Biochemist: How can a small helical protein suit a surface where greasy side chains lie among lysines and arginines? That is the problem this site on a YfiR family protein poses for a 69-residue minibinder.

The target sequence is: MTKQALTRMLRRALVAVWLMPCLAAAQSVQENTLKAAFVYNFALFTEWPKKTSNAADSLTICFHADSDMRDVLGALDGKPVRNMVLKTRVLGALEQEVVNCNVLFIDRRDRHHWHAIRKKLAGTGVLTVTDDEDIGRGGAMIALSLSGSKMVFDIDQSAARQAGLVLSSKLLRLARTVR

The starting binder is: GPTLREIAEEYRRLAEEQRARGGNPYGPLFFEYMAKRALEEGREDEETVELYRESLEDIKEAIREAEAR

This is the structural model for those sequences.
């Protein structure tokens, strides 16, 4: 066996190793894009209280600057939802003033702020969505997760009703759990 | 009324149509999810089929509202 043949075999093995990170990165982007699609549709299936005809032509989705979902949620800015236009608002990483949001997405990067944010949101009509299990257990209204390869979501209907939000019965029936 | 398989195929057709337009990158992914969800249902009773049919019609109406804008 020549040294050239051994070198070519080693090169082919090294190329295969380099391809693995690319697959993982593509998988992460696809997962976050799917989560953003769920956030969009949660907004589509939600009714907010006391809508007027003024700024009610837009729907504001908020997320923190350090969120892992920042880029995929930001891509929703200006997109239509029914007869409204989505607006995105990037919150400062420590910002807790979220009452002007229609939807607040919170992930693990803001877990340590969640209790303070939740207290400020009490009764304010903001739909809270997370992909973090602890934030979901801590009273967020919708919690996304993966069960195997399948995206599922759990709903805290009691919290949503206390905020004056009406979630479509179709959304509730598609949820994994409703409490 | 339609079967769950027929509803799933309509969702896949919507995904293809919206991907071709290039307007909303999240629509096709969600429609494909709904198609898969409908095919994975273990029950094809009237209530379950109606859930997926009504959800499909709501989404179609939302698309028409968005296009009229």
């Amino acid at each position: 066996m020549t040294k050239q043949a051994l070198t070519r075999m080693l090169r082919r093995a090294l190329v295969a190793v380099w391809l693995m990170p690319c697959l993982a990165a593509a998988q992460s982007v696809q997962e976050n894009t799917l989560k953003a699609a769920f956030v969009y549709n949660f907004a589509l299936f939600t009714e907010w209280p006391k809508k007027t005809s003024n700024a009610a032509d837009s729907l504001t989705i908020c997320f923190h600057a350090d969120s892992d979902m920042r880029d995929v949620l930001g891509a929703l800015d200006g997109k239509p939802v029914r007869n409204m236009v989505l607006k995105t608002r990037v919150l400062g990483a420590l910002e807790q003033e979220v009452v002007n949001c229609n939807v607040l997405f919170i992930d693990r990067r803001d877990r340590h702020h969640w209790h303070a944010i939740r207290k400020k949101l009490a009764g304010t009509g903001v739909l809270t969505v997370t992909d973090d299990e602890d934030i979901g257990r801590g009273g967020a209204m919708i919690a996304l997760s993966l069960s195997g390869s399948k995206m599922v979501f759990d709903i805290d209907q009691s919290a949503a009703r206390q905020a004056g939000l009406v979630l479509s019965s179709k959304l509730l029936r598609l949820a994994r759990t409703v409490r | 009324g339609p079967t769950l398989r027929e509803i799933a195929e309509e969702y896949r057709r919507l995904a293809e149509e919206q991907r071709a337009r290039g307007g909303n990158p999240y629509g096709p992914l969600f429609f494909e999810y709904m198609a898969k969800r409908a095919l994975e249902e273990g029950r094809e009773d009237e209530e379950t089929v109606e859930l997926y049919r009504e959800s499909l019609e709501d989404i179609k109406e939302a698309i028409r509202e968005a296009e009229a804008r």

Structural biologist: The complexes are models, so structures and binding outcomes alike are predicted rather than measured. Each step mutates the incumbent, the best binder so far, and is compared with it.

Biochemist: Is Leu51 to Asn, in the binder's third helix, tolerated without loss of affinity?

Structural biologist: No, predicted affinity is lost, so Leu stays. It rests against the target's Lys170, Arg173 and Leu174, whereas Asn finds no lasting partner and the binder shifts. A polar amide probably cannot replace that hydrophobic contact.

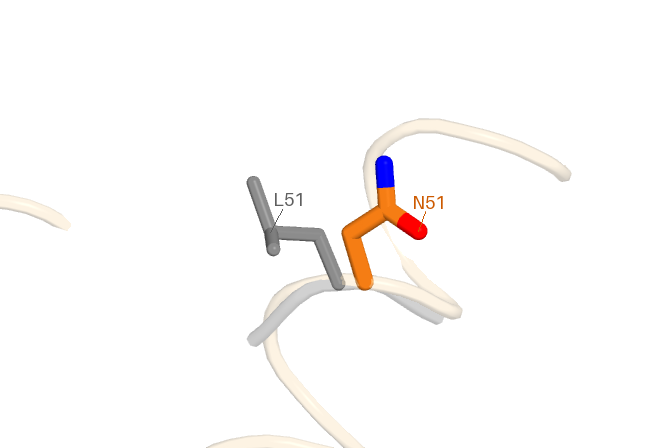
Leu51 to Asn, with the old binder overlaid on the new pose; old side chains are gray, new ones orange and target residues blue, though none is near enough here. Each close-up shows one of several predicted models, with close polar atoms joined by dashes; a bond that most other predictions lack is treated as absent in the text.

Biochemist: Next door, is binding lower or higher after Tyr52 to Glu?

Structural biologist: Lower, by prediction, and the incumbent stands. Tyr only grazes the target's Leu174. The Glu variant cannot be placed reliably, so contacts offer no explanation, though a charge may suit that greasy neighbor poorly.

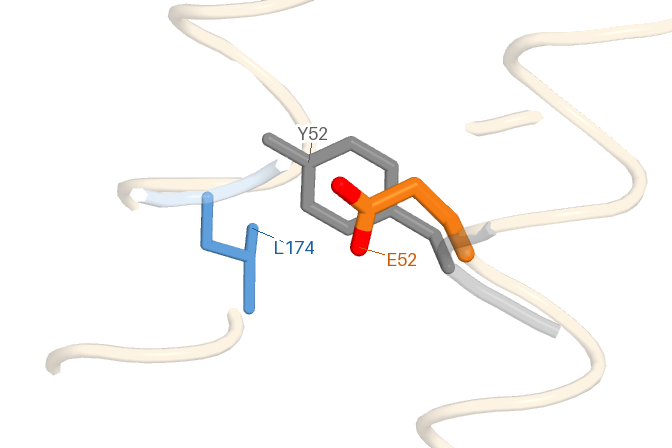
Tyr52 to Glu, overlaid on the earlier pose, beside target Leu174.

Biochemist: Judge Glu54 to Asn, in the same helix: does binding drop?

Structural biologist: Yes, predicted binding drops sharply, so Glu stays. It lies against the target's Lys170, while the variant has no dependable pose. Glu's length and negative charge plausibly suit that lysine.

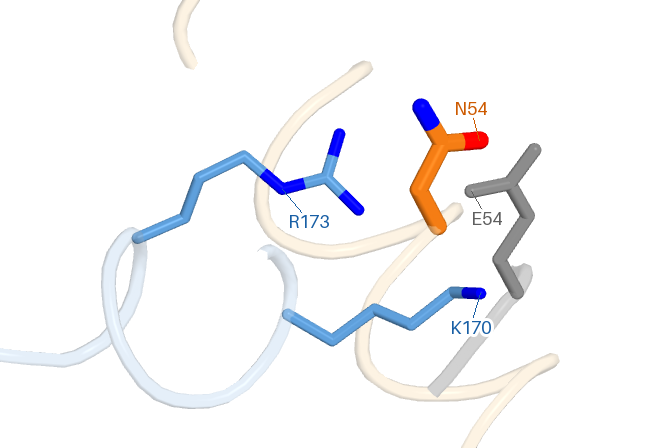
Glu54 to Asn, with target Lys170 and Arg173.

Biochemist: Predict the direction in which Tyr52 to Phe shifts affinity.

Structural biologist: Upward; predicted affinity rises greatly, making this the incumbent. Without the hydroxyl, the ring settles onto the target's Leu174, probably a better hydrophobic match. Binder Asn24, Pro25 and Ile59 also gain contacts with target Tyr40, Lys79 and Phe45 respectively, although hydrogen bonds to target Lys79 and Met151 disappear.

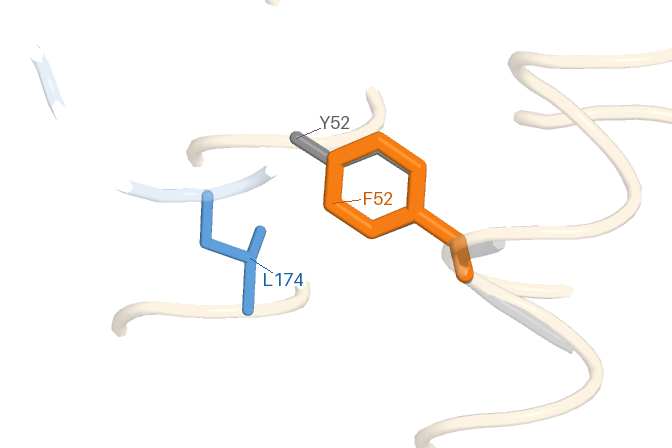
Tyr52 to Phe, beside target Leu174.

Biochemist: Is Tyr26 to Leu, in the binder's second helix, tolerated?

Structural biologist: No, much of the computed affinity is lost, and Tyr stays. It spans the target's Thr33, Ala36, Ala37, Val72 and Leu76, and hydrogen-bonds to that valine's backbone. Leu keeps only the alanines and Leu76, apparently lacking the reach as well as the hydroxyl.

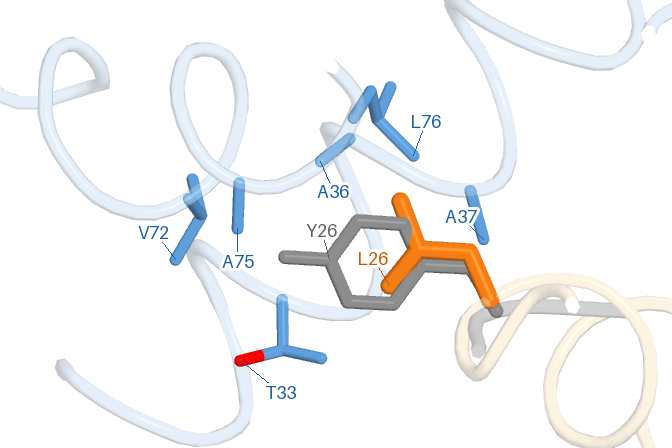
Tyr26 to Leu, among target Thr33, Ala36, Ala37, Val72, Ala75 and Leu76.

Biochemist: Is binding lower or higher after the neighboring Gly27 to Ser?

Structural biologist: Higher in the prediction, so Ser joins the incumbent. Gly has no persistent target contact, and Ser merely brushes the target's Tyr40, which explains little. Replacing a flexible glycine may steady the helix.

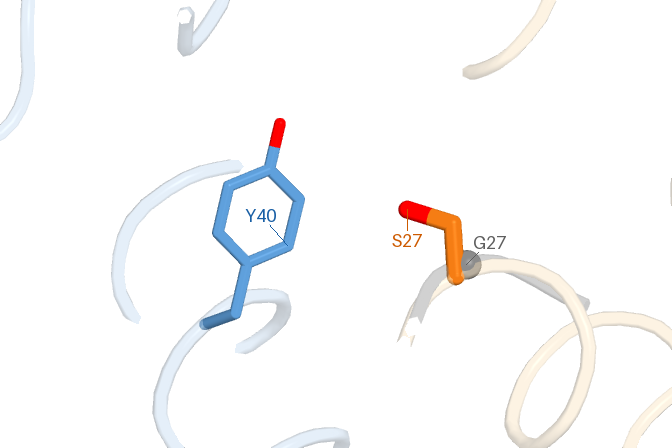
Gly27 to Ser, near target Tyr40.

Biochemist: Judge Tyr11 to Phe, in the binder's first helix: does binding drop?

Structural biologist: No, predicted binding climbs steeply, and this mutation is kept too. Neither ring has a steady target contact, but the pose shifts. In the binder's loop, Gly23 regains a backbone hydrogen bond to target Lys79, and Asn24 forms hydrogen bonds to target Tyr40 and the Pro80 backbone. The effect seems indirect, perhaps through the binder's internal packing.

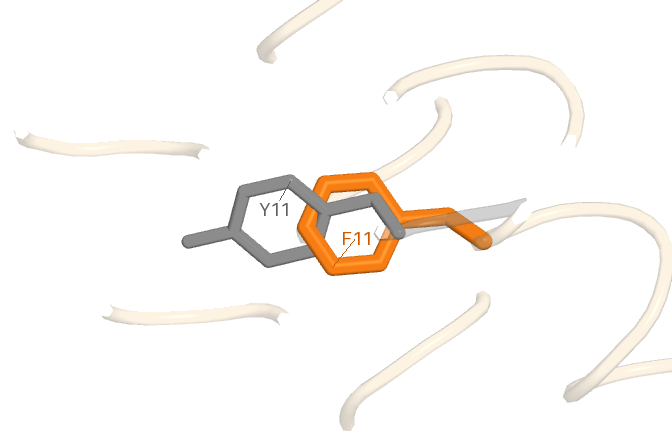
Tyr11 to Phe, with no target residue close enough to draw.

Biochemist: Which way does Asn24 to Met, in that loop, shift affinity?

Structural biologist: Downward; expected affinity drops a long way, so Asn stays. Met touches the target's Tyr40, Leu76, Lys79 and Pro80, but the amide's hydrogen bonds vanish, along with the one from binder Gly23. Greasy contact seems a poor substitute for them.

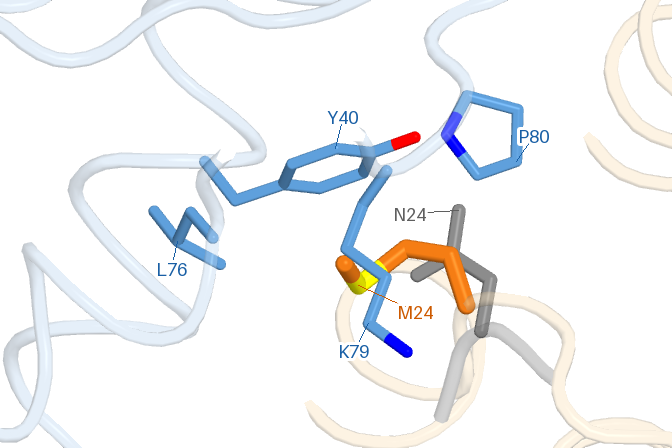
Asn24 to Met, with target Tyr40, Leu76, Lys79 and Pro80.

Biochemist: Does this incumbent tolerate reverting Phe52 to Tyr?

Structural biologist: No, modeled affinity is lost, and Phe remains. The ring again only skims the target's Leu174, the pose moves, and binder Gly23 and Asn24 lose their hydrogen bonds. The hydroxyl appears unwelcome in this background too.

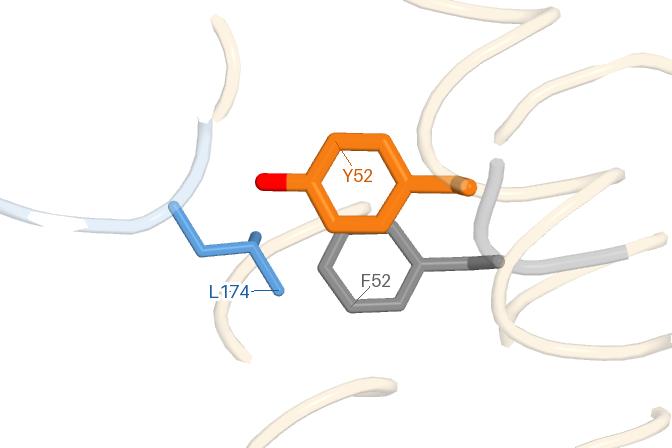
Phe52 to Tyr, beside target Leu174.

Biochemist: Is binding lower or higher after Met34 to Trp, in the second helix?

Structural biologist: Much lower, as computed, so Met stays. It contacts the target's Phe38 and Leu174, while Trp keeps only Leu174. The binder shifts and those loop hydrogen bonds break, suggesting that a rigid indole cannot fit where the flexible chain does.

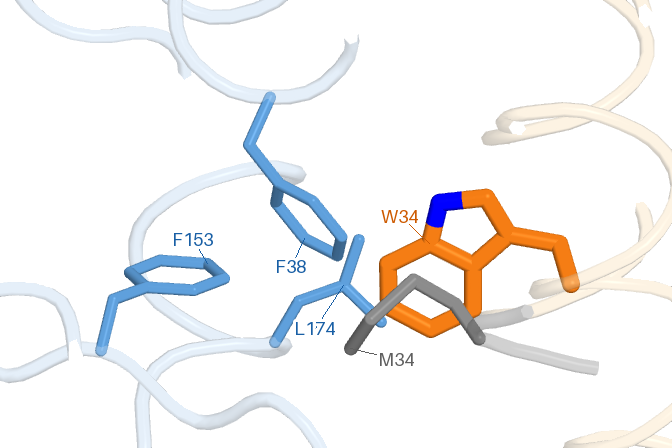
Met34 to Trp, with target Phe38, Phe153 and Leu174.

Biochemist: Judge Asp58 to Arg, in the third helix: does binding drop?

Structural biologist: No, predicted binding holds about steady, and this step leaves the incumbent unchanged. Asp forms a salt bridge with the target's Lys170, which Arg hardly touches. The bridge may contribute little, as is common where water competes for the charges.

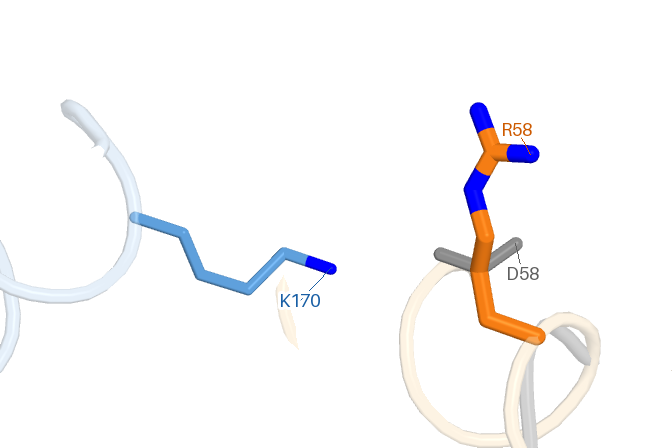
Asp58 to Arg, near target Lys170.

Biochemist: Predict how Phe30 to Trp, in the second helix, shifts affinity.

Structural biologist: Downward; predicted affinity falls heavily, so Phe stays. It nestles among the target's Phe38, Asn41, Phe153 and Leu174. Trp trades Phe153 for target Phe45, and the binder's loop hydrogen bonds go. The larger ring probably seats differently, disturbing contacts farther away.

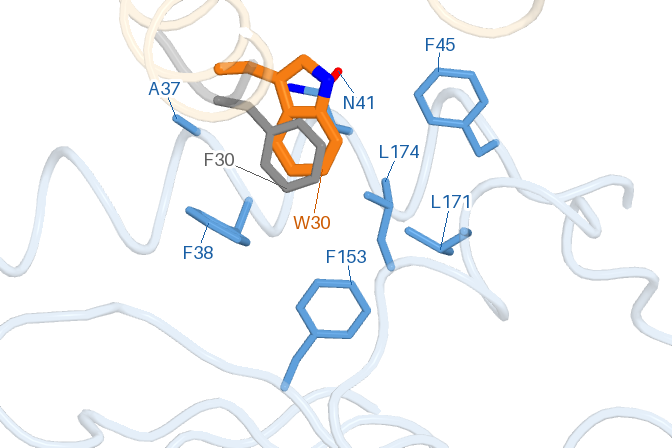
Phe30 to Trp, among target residues including Phe38, Asn41, Phe45, Phe153 and Leu174.

Biochemist: Is Phe52 to Val tolerated without loss of affinity?

Structural biologist: No, computed affinity is lost, and Phe is retained. Val gives up the contact with target Leu174, although binder Arg37 gains a hydrogen bond to that residue's backbone. Val is hydrophobic but presumably too short.

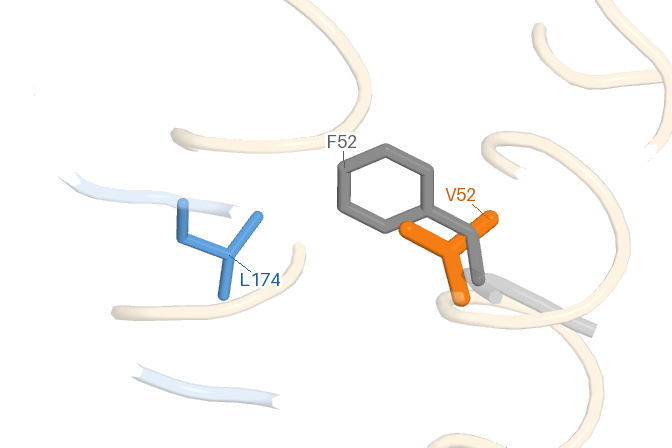
Phe52 to Val, beside target Leu174.

Biochemist: Is binding lower or higher after Thr48 to Glu, in the third helix?

Structural biologist: Far lower in the model, so Thr stays. Both residues scarcely reach the target's Arg173, and Glu gains no salt bridge. The pose shifts and the binder's loop hydrogen bonds are lost, but the local contacts do not explain why.

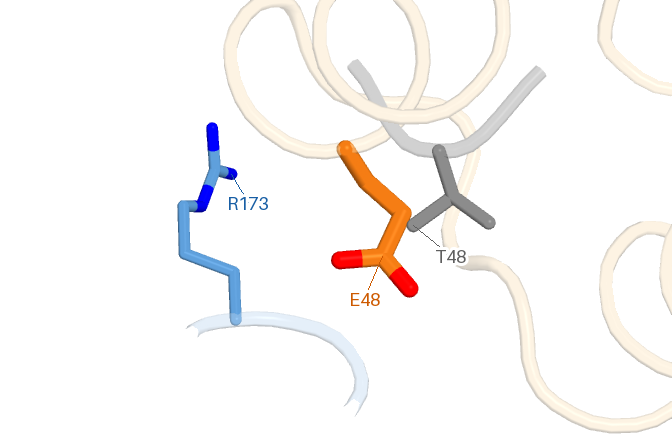
Thr48 to Glu, near target Arg173.

Biochemist: Judge Phe52 to Arg: does binding drop?

Structural biologist: Yes, predicted binding drops severely, and the incumbent holds. Phe leans on the target's Leu174, whereas the Arg variant has no trustworthy placement. A charge probably fits this hydrophobic spot badly, consistent with the Glu step.

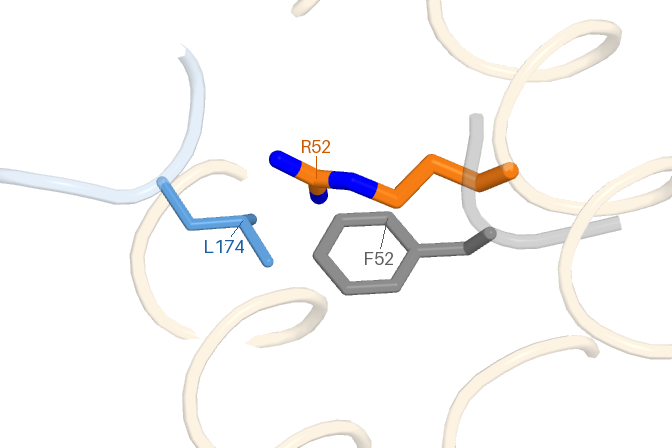
Phe52 to Arg, overlaid on the earlier pose, beside target Leu174.

Biochemist: Which design comes out best overall?

Structural biologist: The one carrying Tyr52 to Phe, Gly27 to Ser and Tyr11 to Phe. It is predicted to bind far better than the starting binder, with a confidently modeled interface.

Its sequence is: GPTLREIAEEFRRLAEEQRARGGNPYSPLFFEYMAKRALEEGREDEETVELFRESLEDIKEAIREAEAR

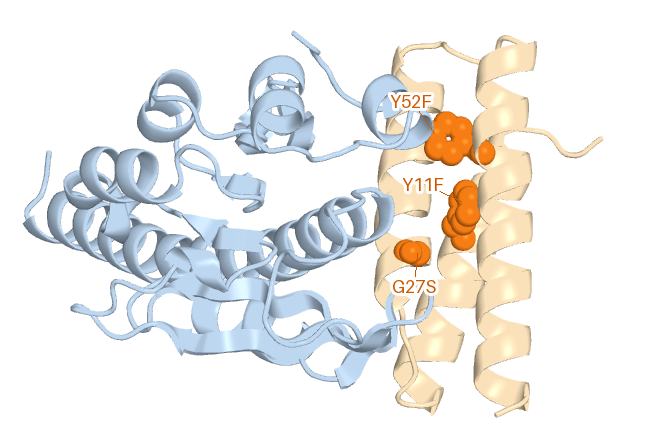
The whole final complex, with the target pale blue, the binder pale orange and the side chains that differ from the start as orange spheres.

Biochemist: So what does this target want from a binder?

Structural biologist: The predictions favor a closely fitted hydrophobic cluster around the target's Leu174, made by binder Phe30, Phe31, Met34, Leu51 and Phe52, with Phe30 and Met34 also covering target Phe38. At binder position 52, a plain aromatic ring does better than the hydroxylated, shorter or charged alternatives tried.

They also favor the binder's long aromatic Tyr26 against target Ala37, Tyr40 and Leu76, and hydrogen bonds from the binder's Gly23 backbone and Asn24 amide. The small polar Ser27 bonds to target Asn41 in the final model, while binder Phe11 seems to help from outside the interface. Near target Lys170, binder Glu54 is worth keeping, whereas Asp58 tolerates a charge reversal.

The predictions argue against Trp at binder positions 30 and 34, Asn at 51 or 54, Glu at 48, and exchanging Asn24 or Tyr26 for a merely greasy side chain.